Designing a nanobody against ribosomal protein uL29

Target, large ribosomal subunit protein uL29 from Acidobacteriota: MKRKEQMDQLREMNAEELNEQADALKESLFRLKFRKTLGVGETVNDIRREKKTLARVYTLIGQKSKEEAGS

Starting nanobody: QVQLVESGGGSVQAGGSLRLSCAASGNLSSFDFVGWFRQAPGKEREGVAALNTRKGTRYYADSVKGRFTVSLDNAKNTVYLQMNSLKPEDTALYYCAAIGFVDDDENGTPYVEDYWGQGTQVTVSA

Co-folded model of the target and the binder:
């Protein structure tokens, strides 16, 4: 799955949809932390990927807030 | 900064009950998740019971389901762990944790912000 395709999908979302994505990502990250994990390498990569996706979601939320305030 | 202070630990016989408390110096509802982890000697720390502070969803390790109950009192900034039907394998140091996923301003890389208490010892005799 290409990063450009994911970013394009996120850009089409409104603020409410983006907040739901953030909530889902936080839940996923918490569950990985809560469980005692035996699959070391894959779990680390999943955590990194989900943190990056959450960063993209927060960036888009911030951009929509600036558009509302500045325009 | 949030400080977390656990209390209520002690020694009990198998089948007994204990109630752990964790008082916070700050607003626990500002974190995404709050709850309890434990670590037995020679083992890795594991999640025991926790809450999603916004949705109220509760999470339990399979080994404690039906015996332990986690709850949060927002007015007192205190999270509780009621432990019933205790077993020797529940012996561990129990930690309170508050966990948040924080947006790092316009530079935008979120990070996990977590705070942990000092731990309170629970010892269950056969």
């Amino acid at each position: 799955m290409k990063r450009k395709e994911q970013m394009d999908q996120l850009r089409e979302m409104n603020a409410e949809e983006l907040n739901e994505q953030a909530d889902a990502l936080k839940e996923s990250l918490f569950r990985l932390k809560f469980r005692k994990t035996l699959g070391v390498g894959e779990t680390v990569n999943d955590i990194r990927r989900e943190k990056k996706t959450l960063a993209r979601v927060y960036t888009l939320i911030g951009q929509k807030s600036k558009e509302e305030a500045g325009s | 900064q949030v400080q977390l202070v656990e209390s209520g630990g002690g020694s009990v016989q198998a089948g007994g009950s204990l109630r752990l408390s964790c008082a916070a110096s700050g607003n626990l509802s500002s974190f995404d998740f709050v709850g309890w982890f434990r670590q037995a000697p020679g083992k890795e720390r594991e999640g025991v019971a926790a809450l999603n502070t916004r949705k109220g969803t509760r999470y339990y390790a399979d080994s404690v389901k039906g015996r332990f109950t986690v709850s949060l009192d927002n007015a007192k900034n205190t999270v509780y762990l009621q432990m019933n039907s205790l077993k020797p394998e529940d012996t561990a140091l129990y930690y309170c944790a508050a966990i948040g996923f924080v947006d790092d301003d316009e530079n935008g890389t979120p990070y996990v912000e977590d705070y942990w208490g000092q731990g309170t010892q629970v010892t269950v005799s056969a």

The site comprised two helical stretches of the target, D23 to F34 and K51 to T59, and the loop from K36 to G39. It mixed hydrophobic side chains (L29, F30, F34, L54, Y58) with charged ones (D23, K26, E27, K33, K51). The nanobody met it with all three complementarity-determining regions (CDRs) and some framework. Residues are numbered sequentially along each chain, without an antibody numbering scheme, and every substitution was in the nanobody. All structures, and all gains or losses in binding, were computed rather than measured.

1. The first mutant was D32→Y/R54→Q/Y59→Q/F101→Q. In CDR1, D32 had formed a salt bridge with target K26. In CDR2, R54 had paired with target D23, while Y59 hydrogen-bonded to E27 and lay against F30 and R31. In CDR3, F101 had touched target K26, L29 and Y58. Computed binding went down from that of the starting design, and no reliable pose emerged. Losing two charge pairs and two aromatic rings at once may have been too much, but no single substitution could be blamed.

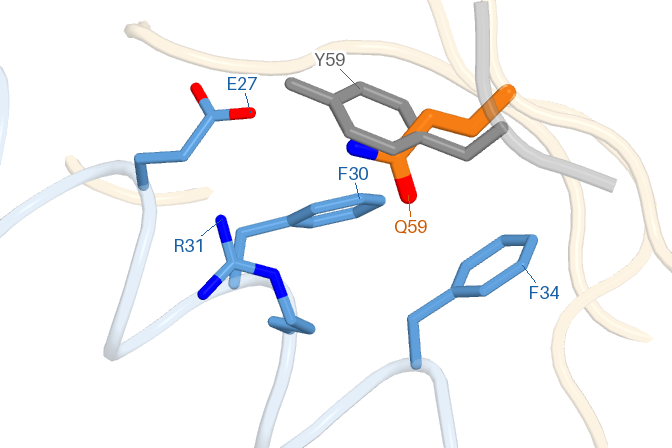
Y59→Q near target E27, F30, R31 and F34, with the old side chain gray, the new one orange and target residues blue, as in all close-ups. Here and below, any dashes link polar atoms that lie close in one sampled model; a bond that most other predictions lack is treated as absent in the text.

2. Next came N52→D/I99→T/F101→L/G108→V. N52 in CDR2 had grazed target E27. In CDR3, I99 had rested on target F30 and K33, F101 on K26 and L29, and G108 had just reached A55. The mutant underperformed badly in silico and could not be placed with confidence. Plausibly, it stripped hydrophobic surface from the central contact while setting an acid beside the acidic E27.

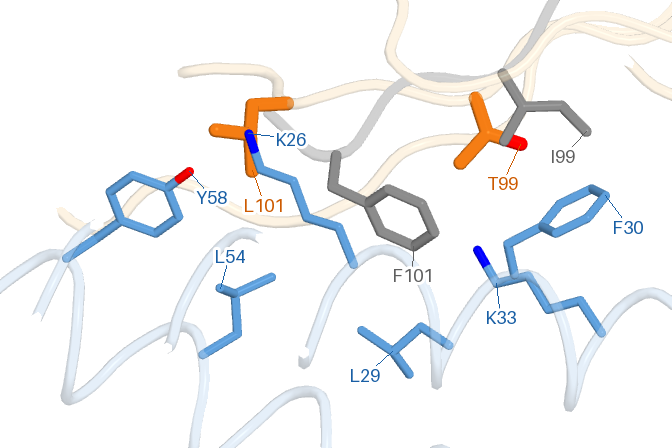
F101→L and I99→T with target K26, L29, F30, K33, L54 and Y58.

3. R54→K changed the CDR2 arginine that paired with target D23 and sat near the like charge of K26. Computed binding held level. The lysine made no lasting contact with the target, which suggested that this salt bridge contributed little overall.

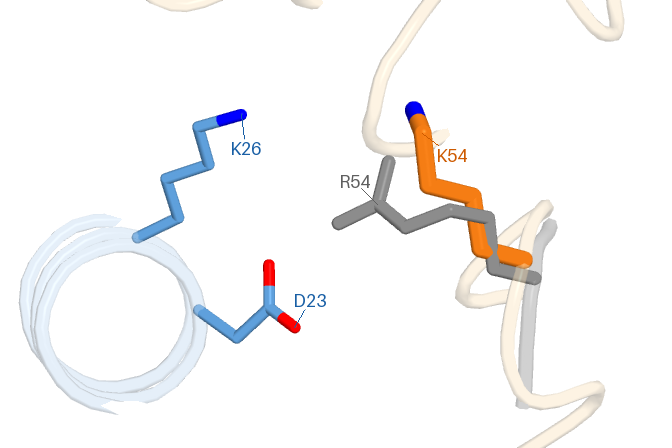
R54→K beside target D23 and K26.

4. T109→Q replaced a CDR3 threonine that only brushed target A55. The mutant matched the starting design in silico. Glutamine found no stable partner, so a marginal contact had apparently been lost at no cost.

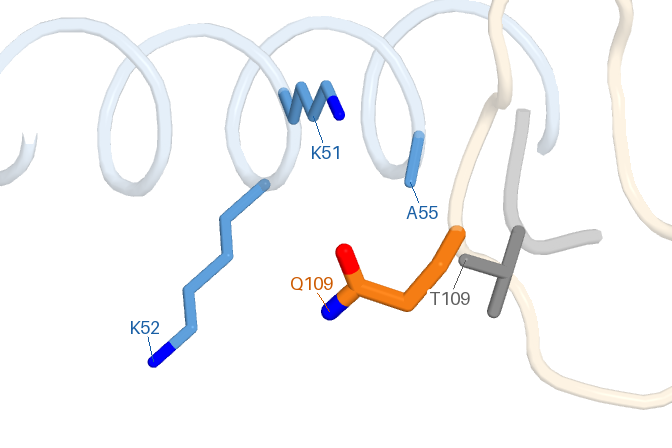
T109→Q near target K51, K52 and A55.

5. P110→V altered a CDR3 proline seated on target L54, A55 and Y58. Computed binding went up, and this mutant became the running best. Valine kept all three contacts and added K51. Its branched hydrocarbon probably fitted this helical face better, and removing the proline ring may also have let the loop adjust.

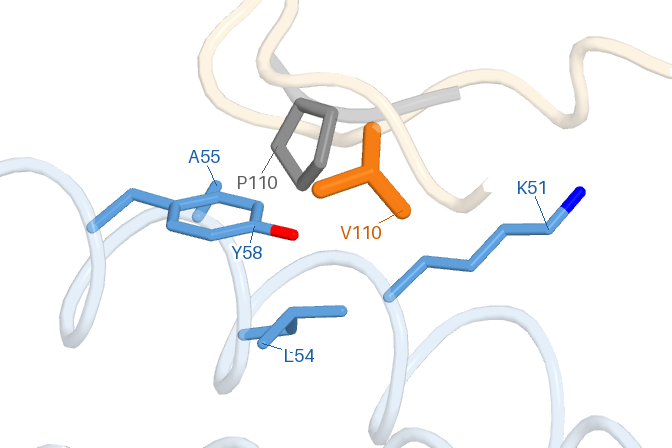
P110→V against target K51, L54, A55 and Y58.

6. In F33→Q/Y59→K/I99→D/D103→Y, three of the old residues had shared target F30. F33 in CDR1 had also touched target K26, Y59 had touched E27 and F34, and I99 had touched K33. D103 in CDR3 had lain against target Y58. Computed binding fell far below the running best, with no dependable pose. Surrounding the F30 ring with polar and charged groups was a likely cause, since these are costly to bury.

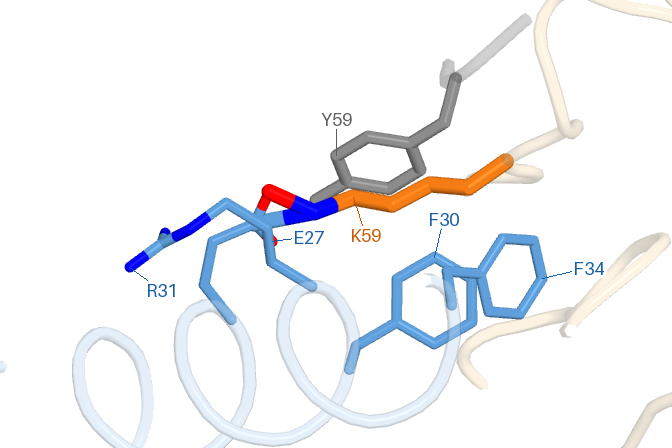
Y59→K near target E27, F30, R31 and F34.

7. D32→G removed the CDR1 side chain that lay against target K26 and formed a salt bridge with it. This mutant underperformed the running best in silico. Glycine held no contact with the target. Because the substitution came alone, it was good evidence that the aspartate mattered, probably through its charge, although glycine may also have loosened the loop.

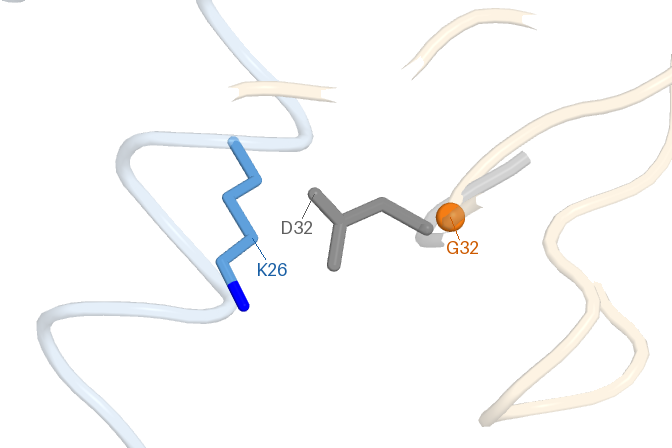
D32→G beside target K26.

8. D32→Y/A50→I/F101→V/T109→L involved all three CDRs. D32 had paired with target K26, and A50 in CDR2 had sat against F30 and F34. F101 had contacted target K26, L29, F30 and Y58, while T109 skimmed K51, K52 and A55. Computed binding dropped steeply, and the pose was uncertain. The lost salt bridge, crowding at position 50 and a smaller side chain at 101 could each have contributed.

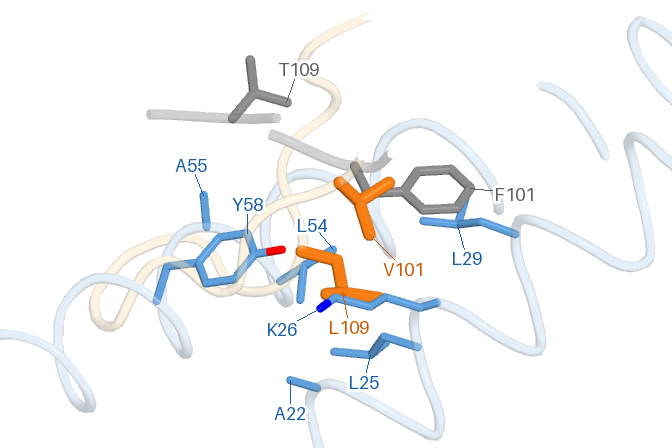
F101→V and T109→L, laid onto the earlier design's pose, with target A22, L25, K26, L29, L54, A55 and Y58.

9. Y59→Q was now tested alone. In the running best, this tyrosine hydrogen-bonded to target E27 and lay against E27, F30 and F34. The mutant outperformed its parent in silico and became the running best. Glutamine kept the hydrogen bond and the F30 contact. Elsewhere, nanobody F33 reached target E27, N52 hydrogen-bonded to it, and framework F37 met target F30. Removing the bulky ring seemed to let these neighbors settle closer. A substitution from the first mutant had thus proved helpful by itself in a later background.

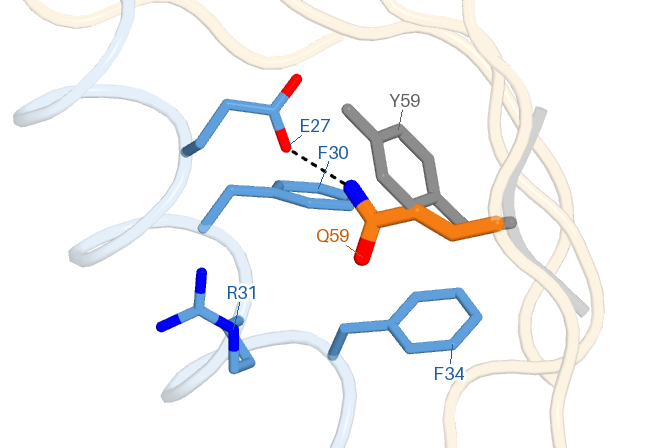
Y59→Q with target E27, F30, R31 and F34.

10. Q59→R exchanged the glutamine that hydrogen-bonded to target E27 and touched F30. Computed binding was essentially unchanged, and glutamine stayed. Arginine formed a salt bridge with target E27 and lay along F30, R31 and F34. The richer contacts did not explain the flat result, though the cost of ordering a long, charged side chain may have offset them.

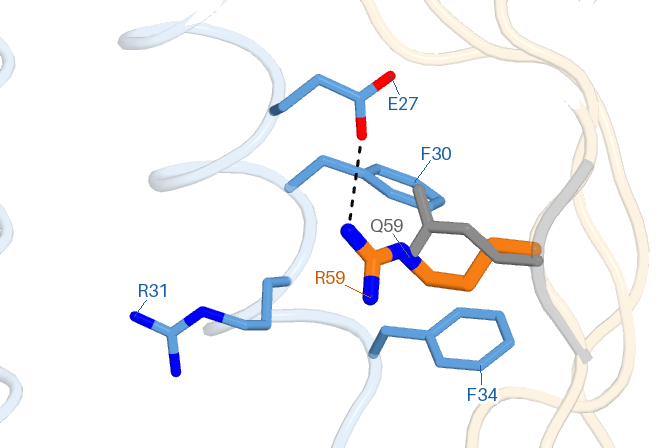
Q59→R with target E27, F30, R31 and F34.

11. K55→H/Q59→H/G108→W/T109→I changed two CDRs. K55 in CDR2 had paired with target E20 and touched D23, and Q59 had contacted E27 and F30. G108 and T109 had only skimmed the helix around target A55. Computed binding went down relative to the running best. H55 hydrogen-bonded to target D23 but lacked the E20 salt bridge, and H59 kept the E27 bond and added F34. W108 and I109 hardly met the target, and nanobody V110 lost K51. The added CDR3 bulk apparently found little to fill, though the cause of the decline was not isolated.

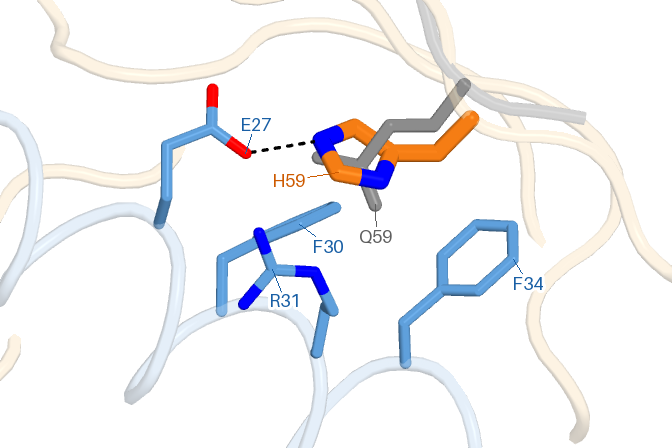
Q59→H with target E27, F30, R31 and F34.

12. In R58→T/Q59→Y/G100→R/T109→D, neither R58 in CDR2 nor G100 in CDR3 had held a target contact. Q59 had met target E27 and F30, and T109 had grazed K51, K52 and A55. The mutant underperformed the running best in silico. T58 and R100 made no lasting contacts, and D109 stayed marginal. Y59 again lay on target E27, F30 and F34, while nanobody F37 lost F30 and V110 lost K51. This agreed with tyrosine hindering its neighbors, although the other substitutions might have disturbed the loops.

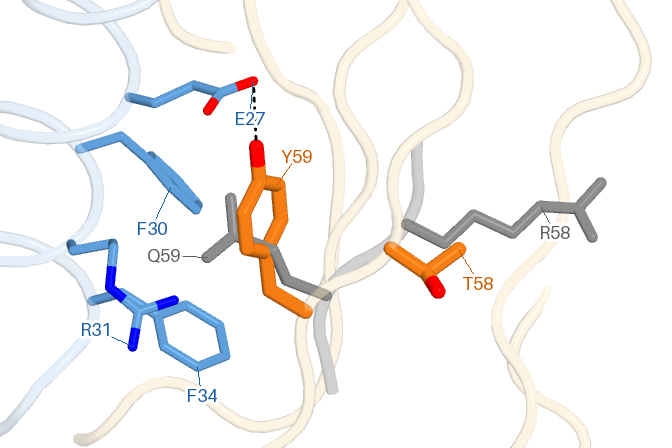
Q59→Y and R58→T near target E27, F30, R31 and F34.

13. The next mutant was Q59→R/F101→W/D103→Y/V112→D. Q59 had contacted target E27 and F30, and F101 had lain on K26, L29 and F30 with a backbone hydrogen bond to Y58. D103 had touched target Y58, and V112 in CDR3 had barely reached K33. Computed binding went up, making this the running best. R59 paired with target E27. W101 lost the Y58 bond but extended its packing to K33 and L54, and Y103 covered A55 and Y58 and hydrogen-bonded to T59. D112 formed salt bridges with both K33 and K51. Framework E44 gained contact with target T37, while V110 lost K51 and Y58. Since Q59→R alone had been neutral, the gain probably arose in CDR3, where a larger ring spanned the two helices and an acid joined their lysines.

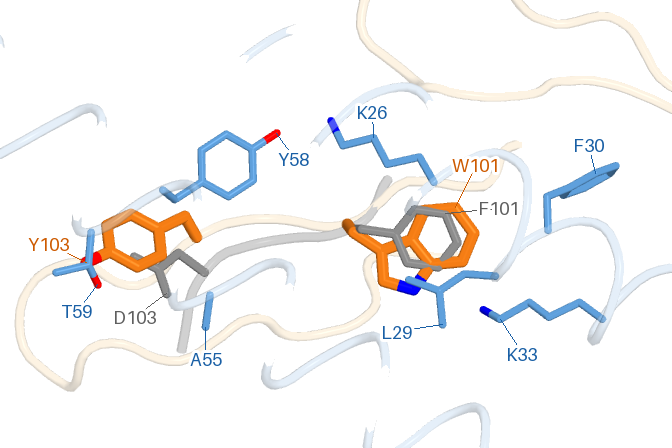
F101→W and D103→Y with target K26, L29, F30, K33, A55, Y58 and T59.

14. A50→G/R54→F/W101→L/D114→T followed. A50 had sat on target F30 and F34, R54 had paired with D23, W101 had spanned both helices, and D114 in CDR3 had paired with K33. Against the new running best, computed binding declined. G50 scarcely reached the two target rings, F54 lay on D23 and K26, L101 lost F30 and K33, and T114 held no contact. Nanobody F37 and R59 also lost target F30. Thinner packing around that ring, together with fewer salt bridges, was a reasonable explanation.

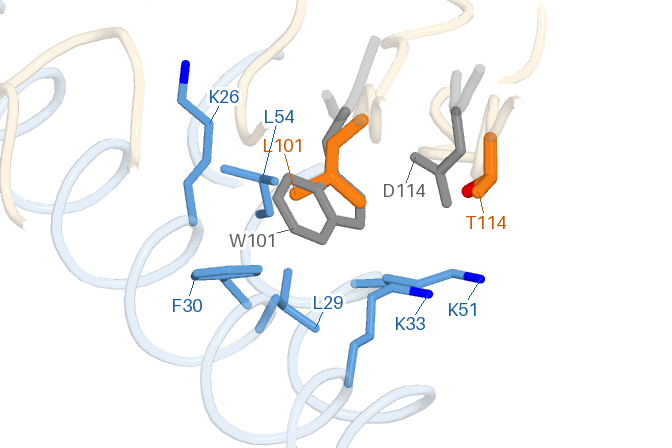
W101→L and D114→T with target K26, L29, F30, K33, K51 and L54.

15. R59→Y/W101→F/Y103→D/D112→E restored three starting residues and lengthened an acid. R59 had paired with target E27, W101 had reached from K26 to L54, Y103 had contacted A55, Y58 and T59, and D112 had bridged K33 and K51. The mutant underperformed in silico. E112 kept both salt bridges, but F101 packed only on target K26 and L29, regaining its Y58 bond, and D103 touched only Y58. With tyrosine back at 59, nanobody F33 lost target E27 and F37 lost F30. The reversions therefore seemed likelier causes than the longer acid.

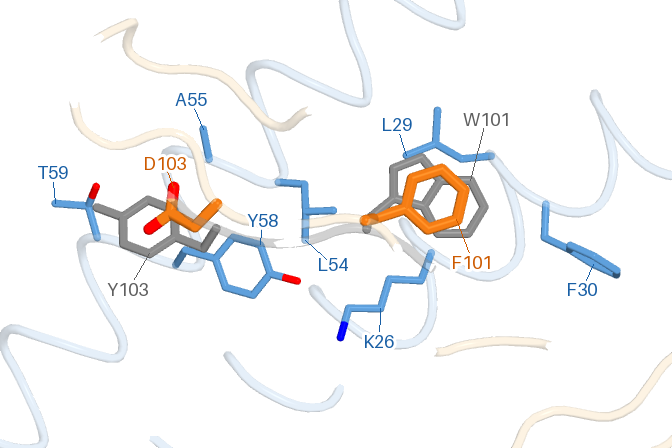
W101→F and Y103→D with target K26, L29, F30, L54, A55, Y58 and T59.

16. R59→G deleted the side chain that paired with target E27 and lay along F30, R31 and F34. Computed binding stayed about the same, and arginine was retained. Glycine only brushed target F34. With glutamine and arginine also equivalent earlier, the benefit at this position appeared to come from removing tyrosine more than from any contact made by its replacement.

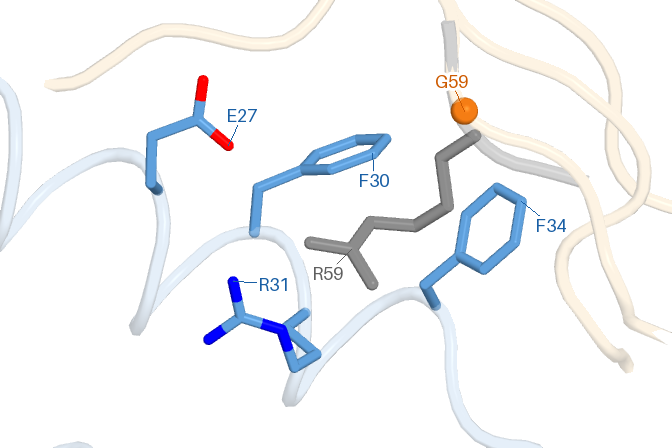
R59→G with target E27, F30, R31 and F34.

17. I99→V shortened by one carbon the CDR3 residue resting on target F30 and K33. In silico, the mutant was on a par with the running best, which stayed in place. Valine preserved both contacts, so a slightly smaller branched hydrophobe was apparently enough.

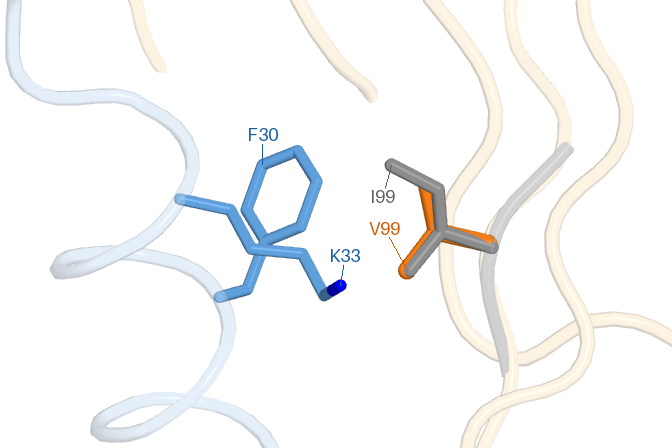
I99→V against target F30 and K33.

18. Y103→A removed the ring that covered target A55 and Y58 and hydrogen-bonded to T59. Computed binding showed no clear change, and tyrosine was kept. Alanine barely reached target Y58, but W101 gained a backbone hydrogen bond to it, and V110 recovered K51 and Y58. The neighbors may have compensated. This left W101 and D112 as the likelier sources of the gain in mutant 13, though neither was tested alone.

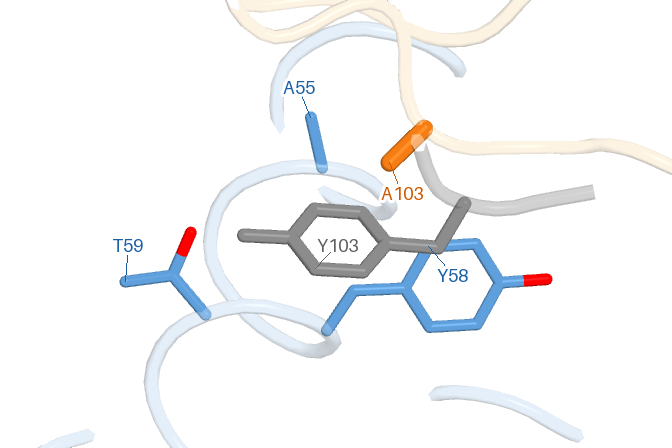
Y103→A near target A55, Y58 and T59.

The best design overall was mutant 13, which carried Y59→R/F101→W/D103→Y/P110→V/V112→D relative to the start. It far outperformed the starting nanobody in silico, and its predicted interface was moderately confident.

Final nanobody: QVQLVESGGGSVQAGGSLRLSCAASGNLSSFDFVGWFRQAPGKEREGVAALNTRKGTRRYADSVKGRFTVSLDNAKNTVYLQMNSLKPEDTALYYCAAIGWVYDDENGTVYDEDYWGQGTQVTVSA

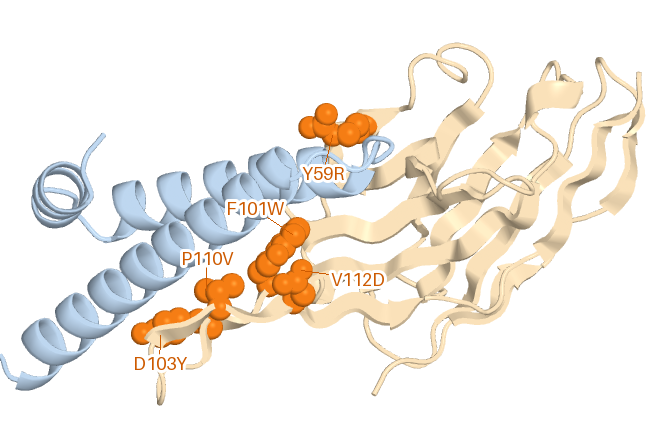
The final complex, with the target pale blue, the nanobody pale orange and the side chains that differ from the start as orange spheres.

The predictions favored hydrophobic cover over target F30 and F34, supplied by nanobody F33, F37, A50, I99 and W101. Position 99 accepted isoleucine or valine, and the best design had tryptophan at 101, reaching across to target L54. Valine was preferred to proline at 110, against target L54 and A55. Around this core, the predictions favored acids facing the target's lysines: most clearly D32 for K26 and, on evidence from combined substitutions, an acid at 112 for K33 and K51 and D114 for K33.

Other positions were more permissive. Position 59 did better with glutamine than with tyrosine, and arginine or glycine served comparably, while lysine at 54, glutamine at 109 and alanine at 103 made little difference. The changes to avoid were losing the aspartate at 32 and returning tyrosine to 59. Mutants that put polar residues at 33 or 99, shrank the ring at 101 or added bulk at 108 also had lower computed binding, although those substitutions were only ever tested in combination.